The surface that the nanobody covered on its target, a SinR family protein, consisted mainly of one face of a helix, the short loop after it and the neighbouring strands. The helix offered a mixture of charged and small side chains, while the strands added aromatic ones. All structures and binding outcomes described here were computational predictions, and none was measured.

The target's sequence was: MAVYSISYDLNKEGQNYKDLIAEIKSFNGYCKVMDSYWFVSSNNDAQIVYSKLAKHIDKNDRLLVMQTSSNRQGWLDKDVWEWLNKHEIKSVV

The starting nanobody, numbered sequentially along the chain rather than by an antibody scheme, was: QLQLVESGGGLVQAGGSMRLSCAASRNIDDYLMGWHRQAPGKQRELVAKITDVGTNYADSVKGRFTISRDNTKNTVYLQMNSLKVEDTAVYYCAAEPLESFLDYWGQGTQVTVSS

The predicted pose of the binder on its target:
């Protein structure tokens, strides 16, 4: 089980945005970090995680999927840090 | 406000099947719908969830339970096959709007699996 960061930049709202959020919430675990930045947990690699999300964006949008590691620092709500600890993040450095 | 009403629970023998229904008071297209359960002395756990784009199941029920939805009836189902005594719990229907995290819960329905 790995944790991935999901970040995106969408140029239009509506159904594509709803479908993207529905896909994110369909992963094993999910955590909203910022308006367009989430964590998900999945047994799949980043290519598969990306391909599931990419169905819901168009060529003018941006989407990044990147595996997280324990080498991290931030200023976030306590709930986000608790979510990360629960999902057993491993260092990838 | 969204209201959820579960039905279909009861007593069933181990190895048997049961279908739960969750009727929503309004359209569920923009909701993550799910079933959770709470056995005596245990914490509430996710059983299955469904959106327009996918489903996900707890490992303990994979291959035995199937979540489905009928948007024309605003209803979510949980088909439970090959039931075990360990599946005994109160089953709750839950809804989470896609655009927020405010959860809605039904009152629960008891499922009892006898050996």
């Amino acid at each position: 089980m790995a944790v991935y960061s999901i970040s995106y930049d969408l140029n239009k709202e509506g159904q594509n945005y709803k479908d993207l959020i529905a896909e994110i919430k369909s992963f094993n675990g999910y955590c909203k970090v910022m308006d367009s930045y989430w964590f998900v947990s999945s047994n799949n690699d980043a290519q598969i995680v990306y391909s599931k999300l990419a169905k819901h964006i168009d060529k003018n949008d941006r989407l990044l999927v990147m595996q997280t590691s324990s080498n991290r620092q931030g200023w976030l709500d306590k709930d986000v840090w608790e979510w990360l600890n629960k999902h057993e993040i491993k260092s990838v450095v | 406000q969204l209201q959820l009403v579960e039905s279909g629970g009861g007593l069933v023998q181990a190895g048997g099947s049961m279908r739960l229904s969750c009727a929503a008071s309004r359209n569920i297209d923009d909701y993550l719908m799910g079933w959770h359960r709470q056995a005596p002395g245990k914490q509430r756990e996710l059983v299955a969830k469904i959106t327009d784009v996918g489903t996900n199941y707890a490992d303990s029920v994979k291959g035995r339970f199937t979540i489905s939805r009928d948007n024309t009836k605003n209803t979510v189902y949980l088909q439970m096959n090959s039931l075990k005594v360990e599946d005994t719990a109160v089953y709750y229907c839950a809804a989470e709007p896609l655009e927020s995290f405010l959860d809605y819960w039904g009152q629960g329905t008891q499922v009892t699996v006898s050996s």

In the starting model, the binder's CDR3 gathered around target Lys25 and reached target Tyr30, Lys32 and Trp38 on the strands. CDR2 lay along the target from Ala22 to Asn28. From CDR1, Asp30 formed a salt bridge with target Lys18, and Leu32 rested against target Tyr30. Each mutant was made from, and compared with, the working design, meaning the best sequence up to that point.

The first mutant, Glu96Phe in CDR3, scored far below the starting design. The glutamate had formed a salt bridge with target Lys25 and had both hydrogen-bonded to and leaned against target Tyr30. With phenylalanine, the binder could not be placed reliably. A phenyl ring can pack against tyrosine but has no charge or polar group, so the loss of the polar contacts probably outweighed any packing it offered.

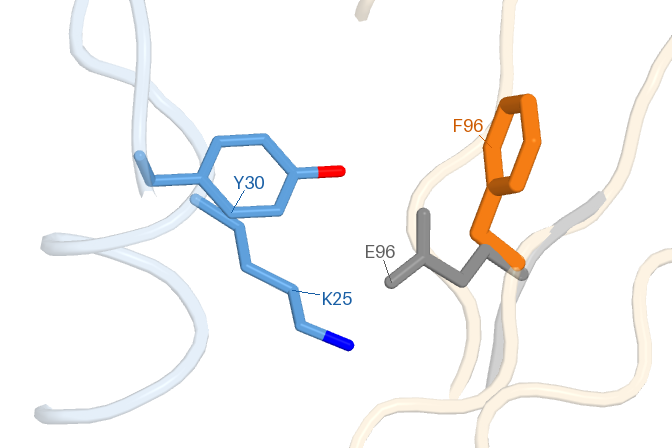
Glu96Phe is laid onto the earlier pose beside target Lys25 and Tyr30, with the old side chain in gray, the new one in orange and target residues in blue. Only one of the repeated predictions is pictured each time, with dashes for its possible hydrogen bonds; the text goes by what most predictions agree on, which may be fewer bonds.

Ser100Gly, in the same loop, came out behind in the prediction. The serine had hydrogen-bonded to target Lys25 through its backbone, and the mutant had no well-defined binding position. Glycine retains those backbone atoms, so the contact alone did not explain the result, although added loop flexibility may have contributed.

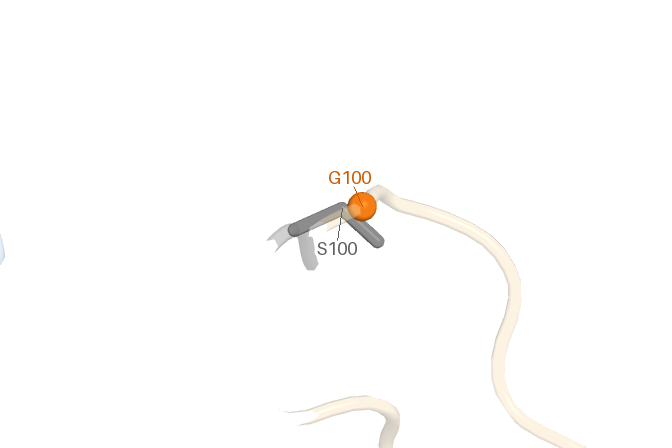
Ser100Gly is shown with no target residue near enough to be drawn.

In CDR2, Lys49Asp scored far below the working design. The lysine had lain against target Ser26 and hydrogen-bonded to the backbone of target Lys25 and Phe27, whereas the mutant gave no dependable complex. Backbone carbonyls near the end of a helix are good partners for a positively charged donor. Aspartate, short and negative, could presumably neither reach nor satisfy them.

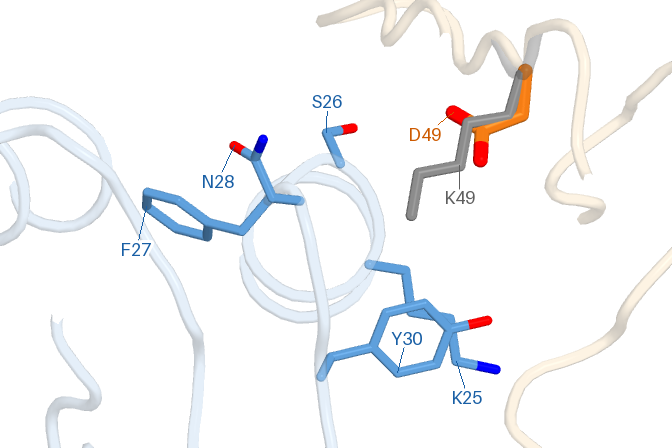
Lys49Asp is superimposed on the earlier pose, with target Lys25, Ser26, Phe27, Asn28 and Tyr30.

The double mutant Val53Tyr + Pro97Gly came out far behind. Binder Val53 had nestled against target Ala22, Glu23 and His56, while the backbone of binder Pro97 had hydrogen-bonded to target Lys25. The mutant's placement was uncertain. Tyrosine may have been too bulky for the valine's site, and glycine may have loosened a turn that proline had restrained, but the two effects could not be separated.

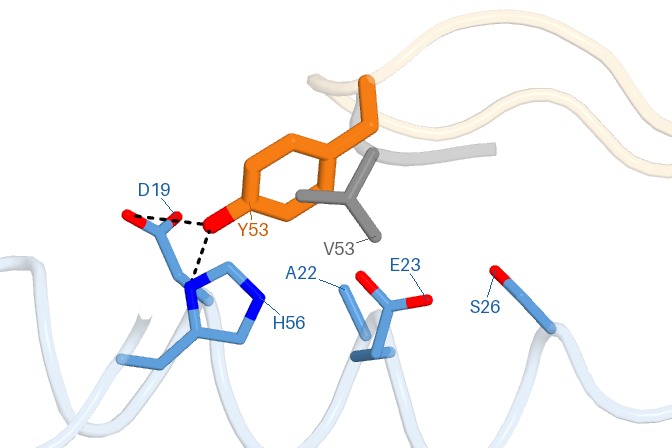
Val53Tyr is shown among target Asp19, Ala22, Glu23, Ser26 and His56.

Gly54Thr scored below the working design, which was still the starting sequence. The glycine had only grazed target Ser26, and with threonine the prediction did not settle on a binding mode. A side chain that branches next to the backbone may have been hard to accommodate so near the target helix.

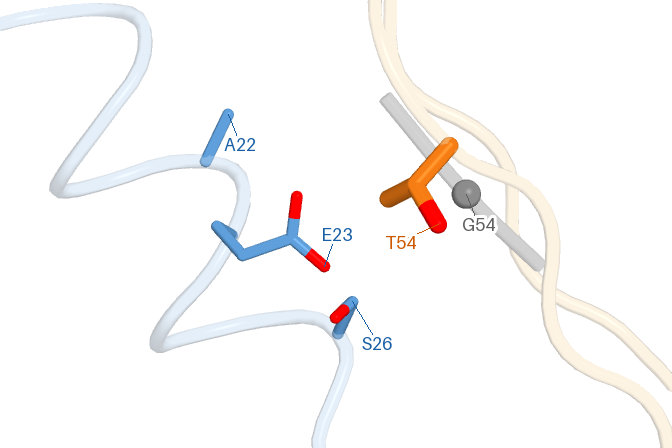
Gly54Thr appears beside target Ala22, Glu23 and Ser26.

At the same position, Gly54Ala came out ahead in the prediction and became the working design. Alanine kept the faint contact with target Ser26 and also brushed target Glu23. Such light contacts hardly accounted for the gain. A plausible reading was that a methyl group steadied the CDR2 turn while fitting where threonine had not.

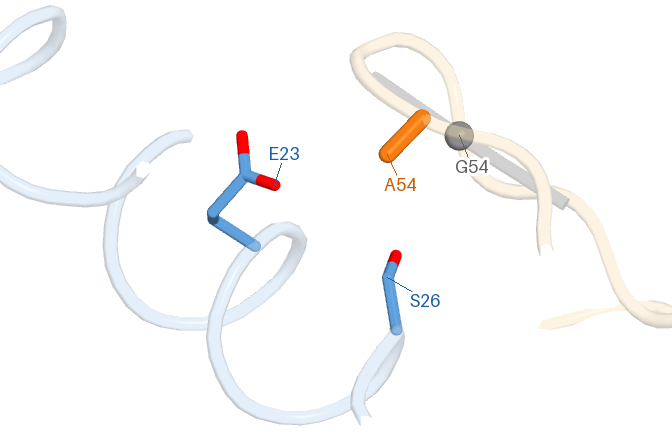
Gly54Ala is shown next to target Glu23 and Ser26.

Asp52Asn scored above this new working design and was also carried forward. The aspartate had made no lasting contact with the target, whereas asparagine formed a hydrogen bond to target Asp19. The two side chains are nearly the same size, but the amide is neutral and can donate hydrogen bonds. The substitution therefore probably eased repulsion from an acidic part of the helix while giving it a partner.

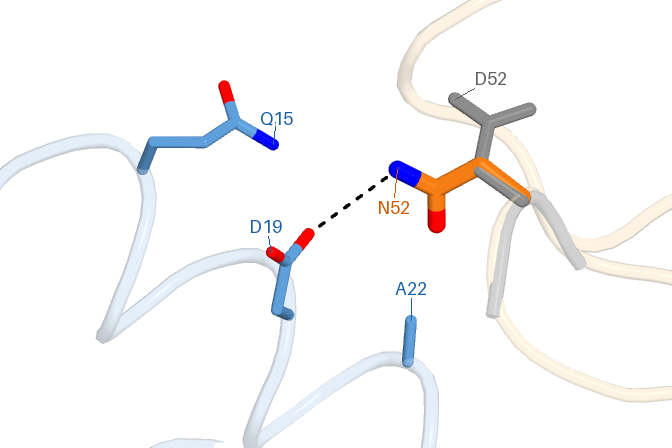
Asp52Asn is drawn with target Gln15, Asp19 and Ala22.

With Lys49Met, the binder came out far behind the working design. The lysine's hydrogen bonds to the backbone of target Lys25 and Phe27 were no longer possible, and no trustworthy arrangement emerged. Methionine is long and flexible enough to imitate the packing against target Ser26, which suggested that the ammonium group was what mattered.

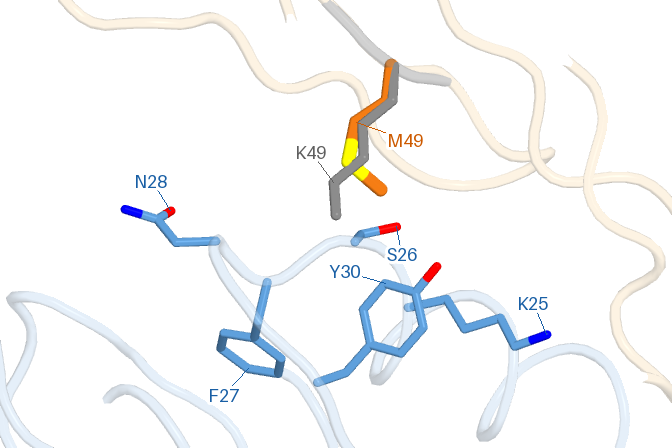
Lys49Met is laid onto the earlier pose near target Lys25, Ser26, Phe27, Asn28 and Tyr30.

Lys49Thr + Phe101Glu scored far below the working design. Besides removing the same lysine, it replaced the binder's aromatic ring that had lain against target Lys25, Tyr30, Lys32 and Trp38, and the complex could not be modelled with confidence. Glutamate might seem suited to the target's lysines, but it cannot cover aromatic rings and lysine hydrocarbon as phenylalanine does. Because other replacements of binder Lys49 had been very costly alone, the share due to Phe101Glu remained unknown.

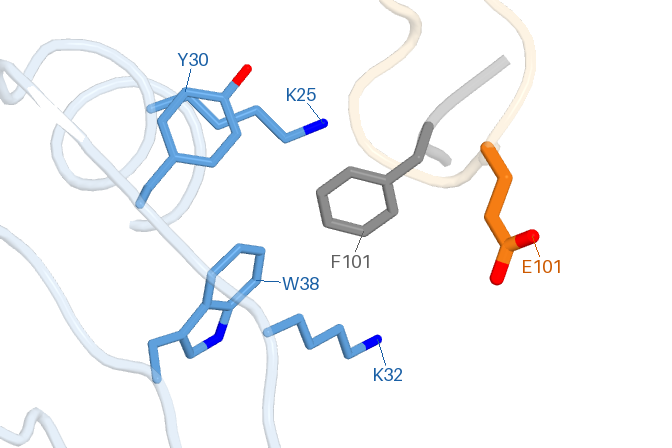
Phe101Glu is superimposed on the earlier pose among target Lys25, Tyr30, Lys32 and Trp38.

The CDR3 pair Glu99Asp + Asp103Leu came out ahead, and both substitutions entered the working design. Binder Glu99 had rested on target Tyr17, while the shorter aspartate only skimmed target Lys25. Binder position 103 had no persistent target contact before or after. These contacts did not explain the improvement. A change in loop conformation or the removal of a negative charge may have helped, but neither substitution could be credited alone.

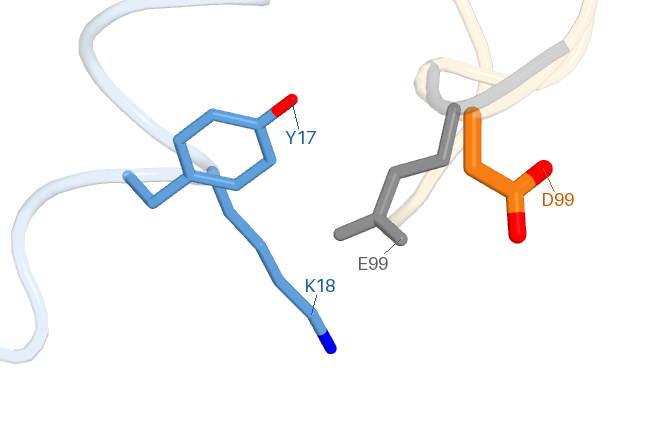
Glu99Asp is shown with target Tyr17 and Lys18.

Val53Ala + Ala54Val, which exchanged neighbouring CDR2 side chains, scored far below the working design. Binder Val53 had by now been touching target Asp19 as well as Ala22, Glu23 and His56, while binder Ala54 lay just within reach of target Glu23 and Ser26. After the exchange the binding position was unresolved. Packing was probably lost at 53, or a branched side chain was unwelcome at 54, or both.

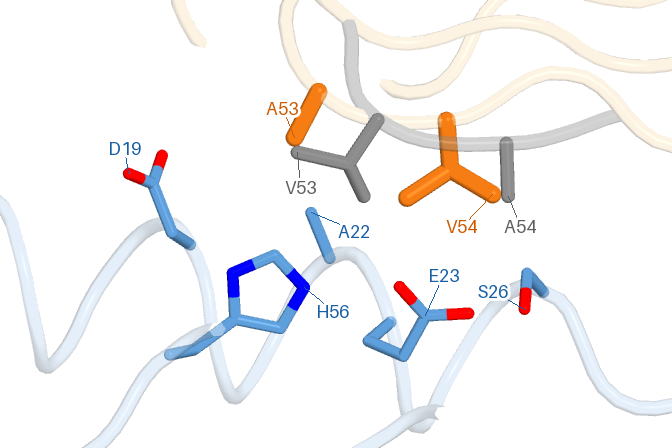
Val53Ala + Ala54Val is drawn against target Asp19, Ala22, Glu23, Ser26 and His56.

The single substitution Ala54Leu came out far behind in the prediction. Alanine's glancing contacts with target Glu23 and Ser26 gave way to a model with no reliable interface. Together with the threonine mutant, this suggested that the position had little room for a larger side chain, particularly a hydrophobic one facing polar neighbours.

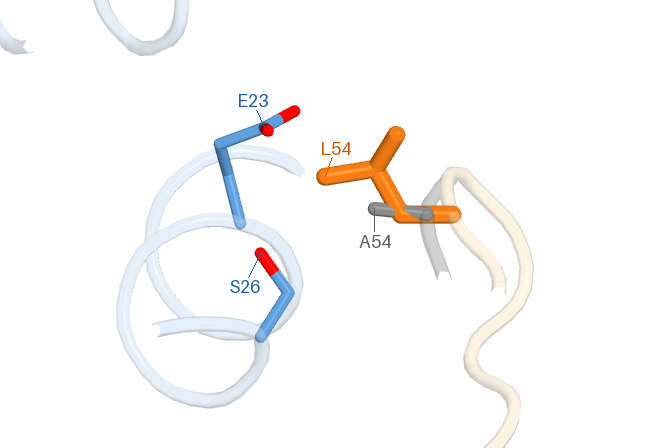
Ala54Leu appears beside target Glu23 and Ser26.

Ser100Gly, made this time in the current working design, scored about level with it and was not adopted. Glycine preserved the backbone hydrogen bond that serine had made to target Lys25, so the side chain appeared dispensable here. The same substitution had been unfavorable in the starting sequence. The intervening changes may have made the complex more tolerant of a flexible residue, a reminder that a substitution's effect can depend on its background.

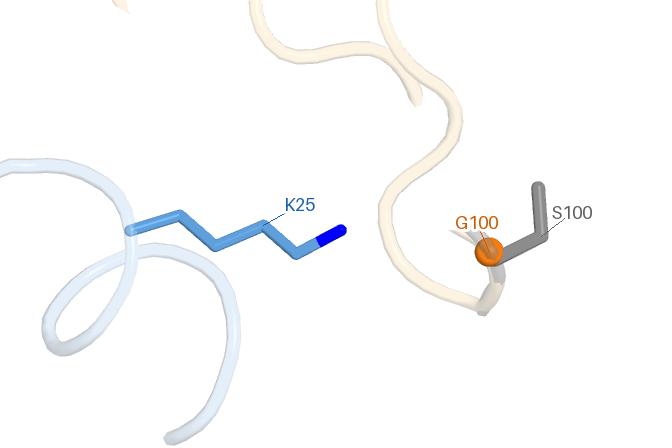
Ser100Gly is shown near target Lys25.

Leu102Arg came out neither ahead nor behind, and the leucine was retained. Neither side chain engaged the target consistently, which probably explained why so marked a change, from hydrophobic to positively charged, mattered so little.

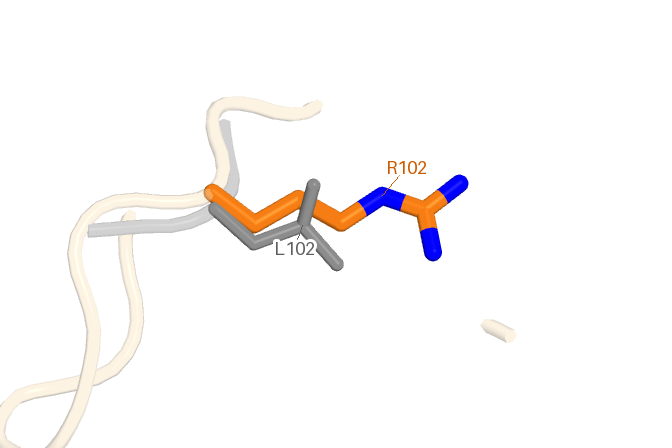
Leu102Arg is shown with no target residue within drawing distance.

Leu98Glu scored far below the working design. The leucine had covered target Ala22 while its backbone hydrogen-bonded to target Lys25, and the mutant could not be positioned with any certainty. Glutamate could in principle make the same backbone bond, so the side chain was the likelier cause. It would have put a charge against a methyl group, on a helix that also carried the acidic target residues Asp19 and Glu23.

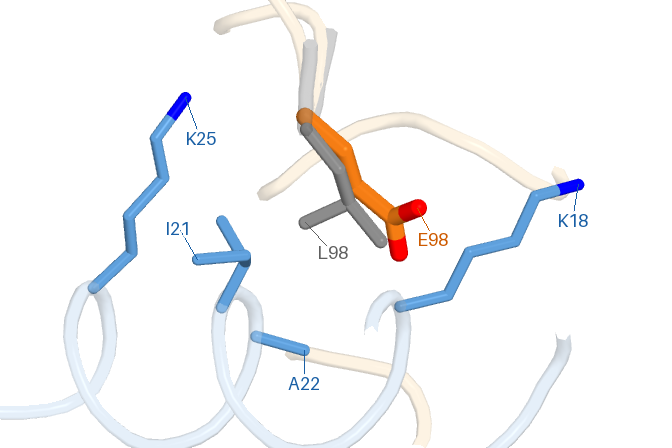
Leu98Glu is drawn with target Lys18, Ile21, Ala22 and Lys25.

Ala54Ser scored about the same as the working design, so alanine stayed. Where alanine had only brushed target Glu23 and Ser26, serine made a hydrogen bond to that glutamate. Serine was apparently small enough to fit, but an exposed hydrogen bond competes with water and may have brought little net benefit.

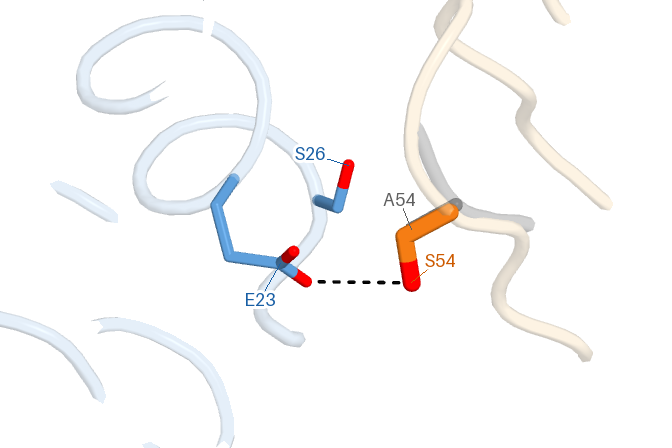
Ala54Ser is shown next to target Glu23 and Ser26.

The best design overall carried Asp52Asn + Gly54Ala + Glu99Asp + Asp103Leu. It scored far above the starting nanobody, and its interface was predicted with confidence.

Its sequence was: QLQLVESGGGLVQAGGSMRLSCAASRNIDDYLMGWHRQAPGKQRELVAKITNVATNYADSVKGRFTISRDNTKNTVYLQMNSLKVEDTAVYYCAAEPLDSFLLYWGQGTQVTVSS

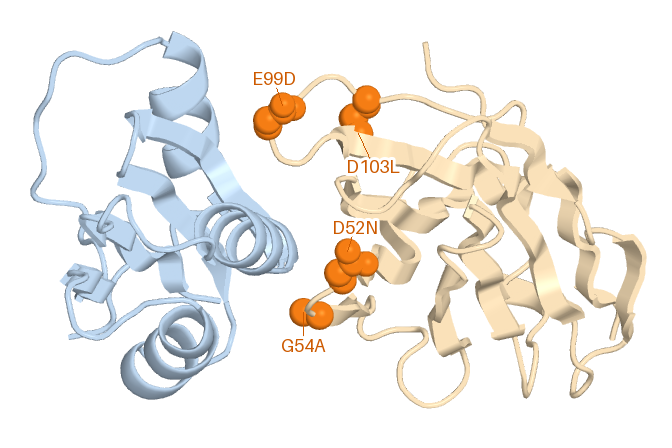
The whole final complex is shown with the target in pale blue, the binder in pale orange and the side chains that differ from the start as orange spheres.

The predictions favored a binder that surrounded target Lys25 and covered the adjoining helix face. In CDR3, this meant a carboxylate at 96 for target Lys25 and Tyr30, backbone hydrogen bonds from Pro97, Leu98 and Ser100 to that lysine, and a hydrophobic side chain at 98 over target Ala22. In CDR2, it meant a long, positively charged donor at 49 for the target backbone at the end of the helix. A compact hydrophobic residue at binder position 53 and an aromatic ring at 101 also appeared to suit their sites, although both were changed only in double mutants. Binder Asp30, Leu32, Thr51 and Asn56 completed the modelled interface but were never varied.

The predicted gains arose at the margins of this core. Binder position 54 did best with alanine or serine, and 52 with a neutral amide in place of an acid, though its hydrogen bond to target Asp19 was not among the final model's main contacts. Binder Asp99 and Leu103 were favored as a pair, and position 102 tolerated arginine. The predictions argued against removing the binder's charged groups at 49 and 96, placing an acid at 98, or crowding position 54 with a side chain larger than serine.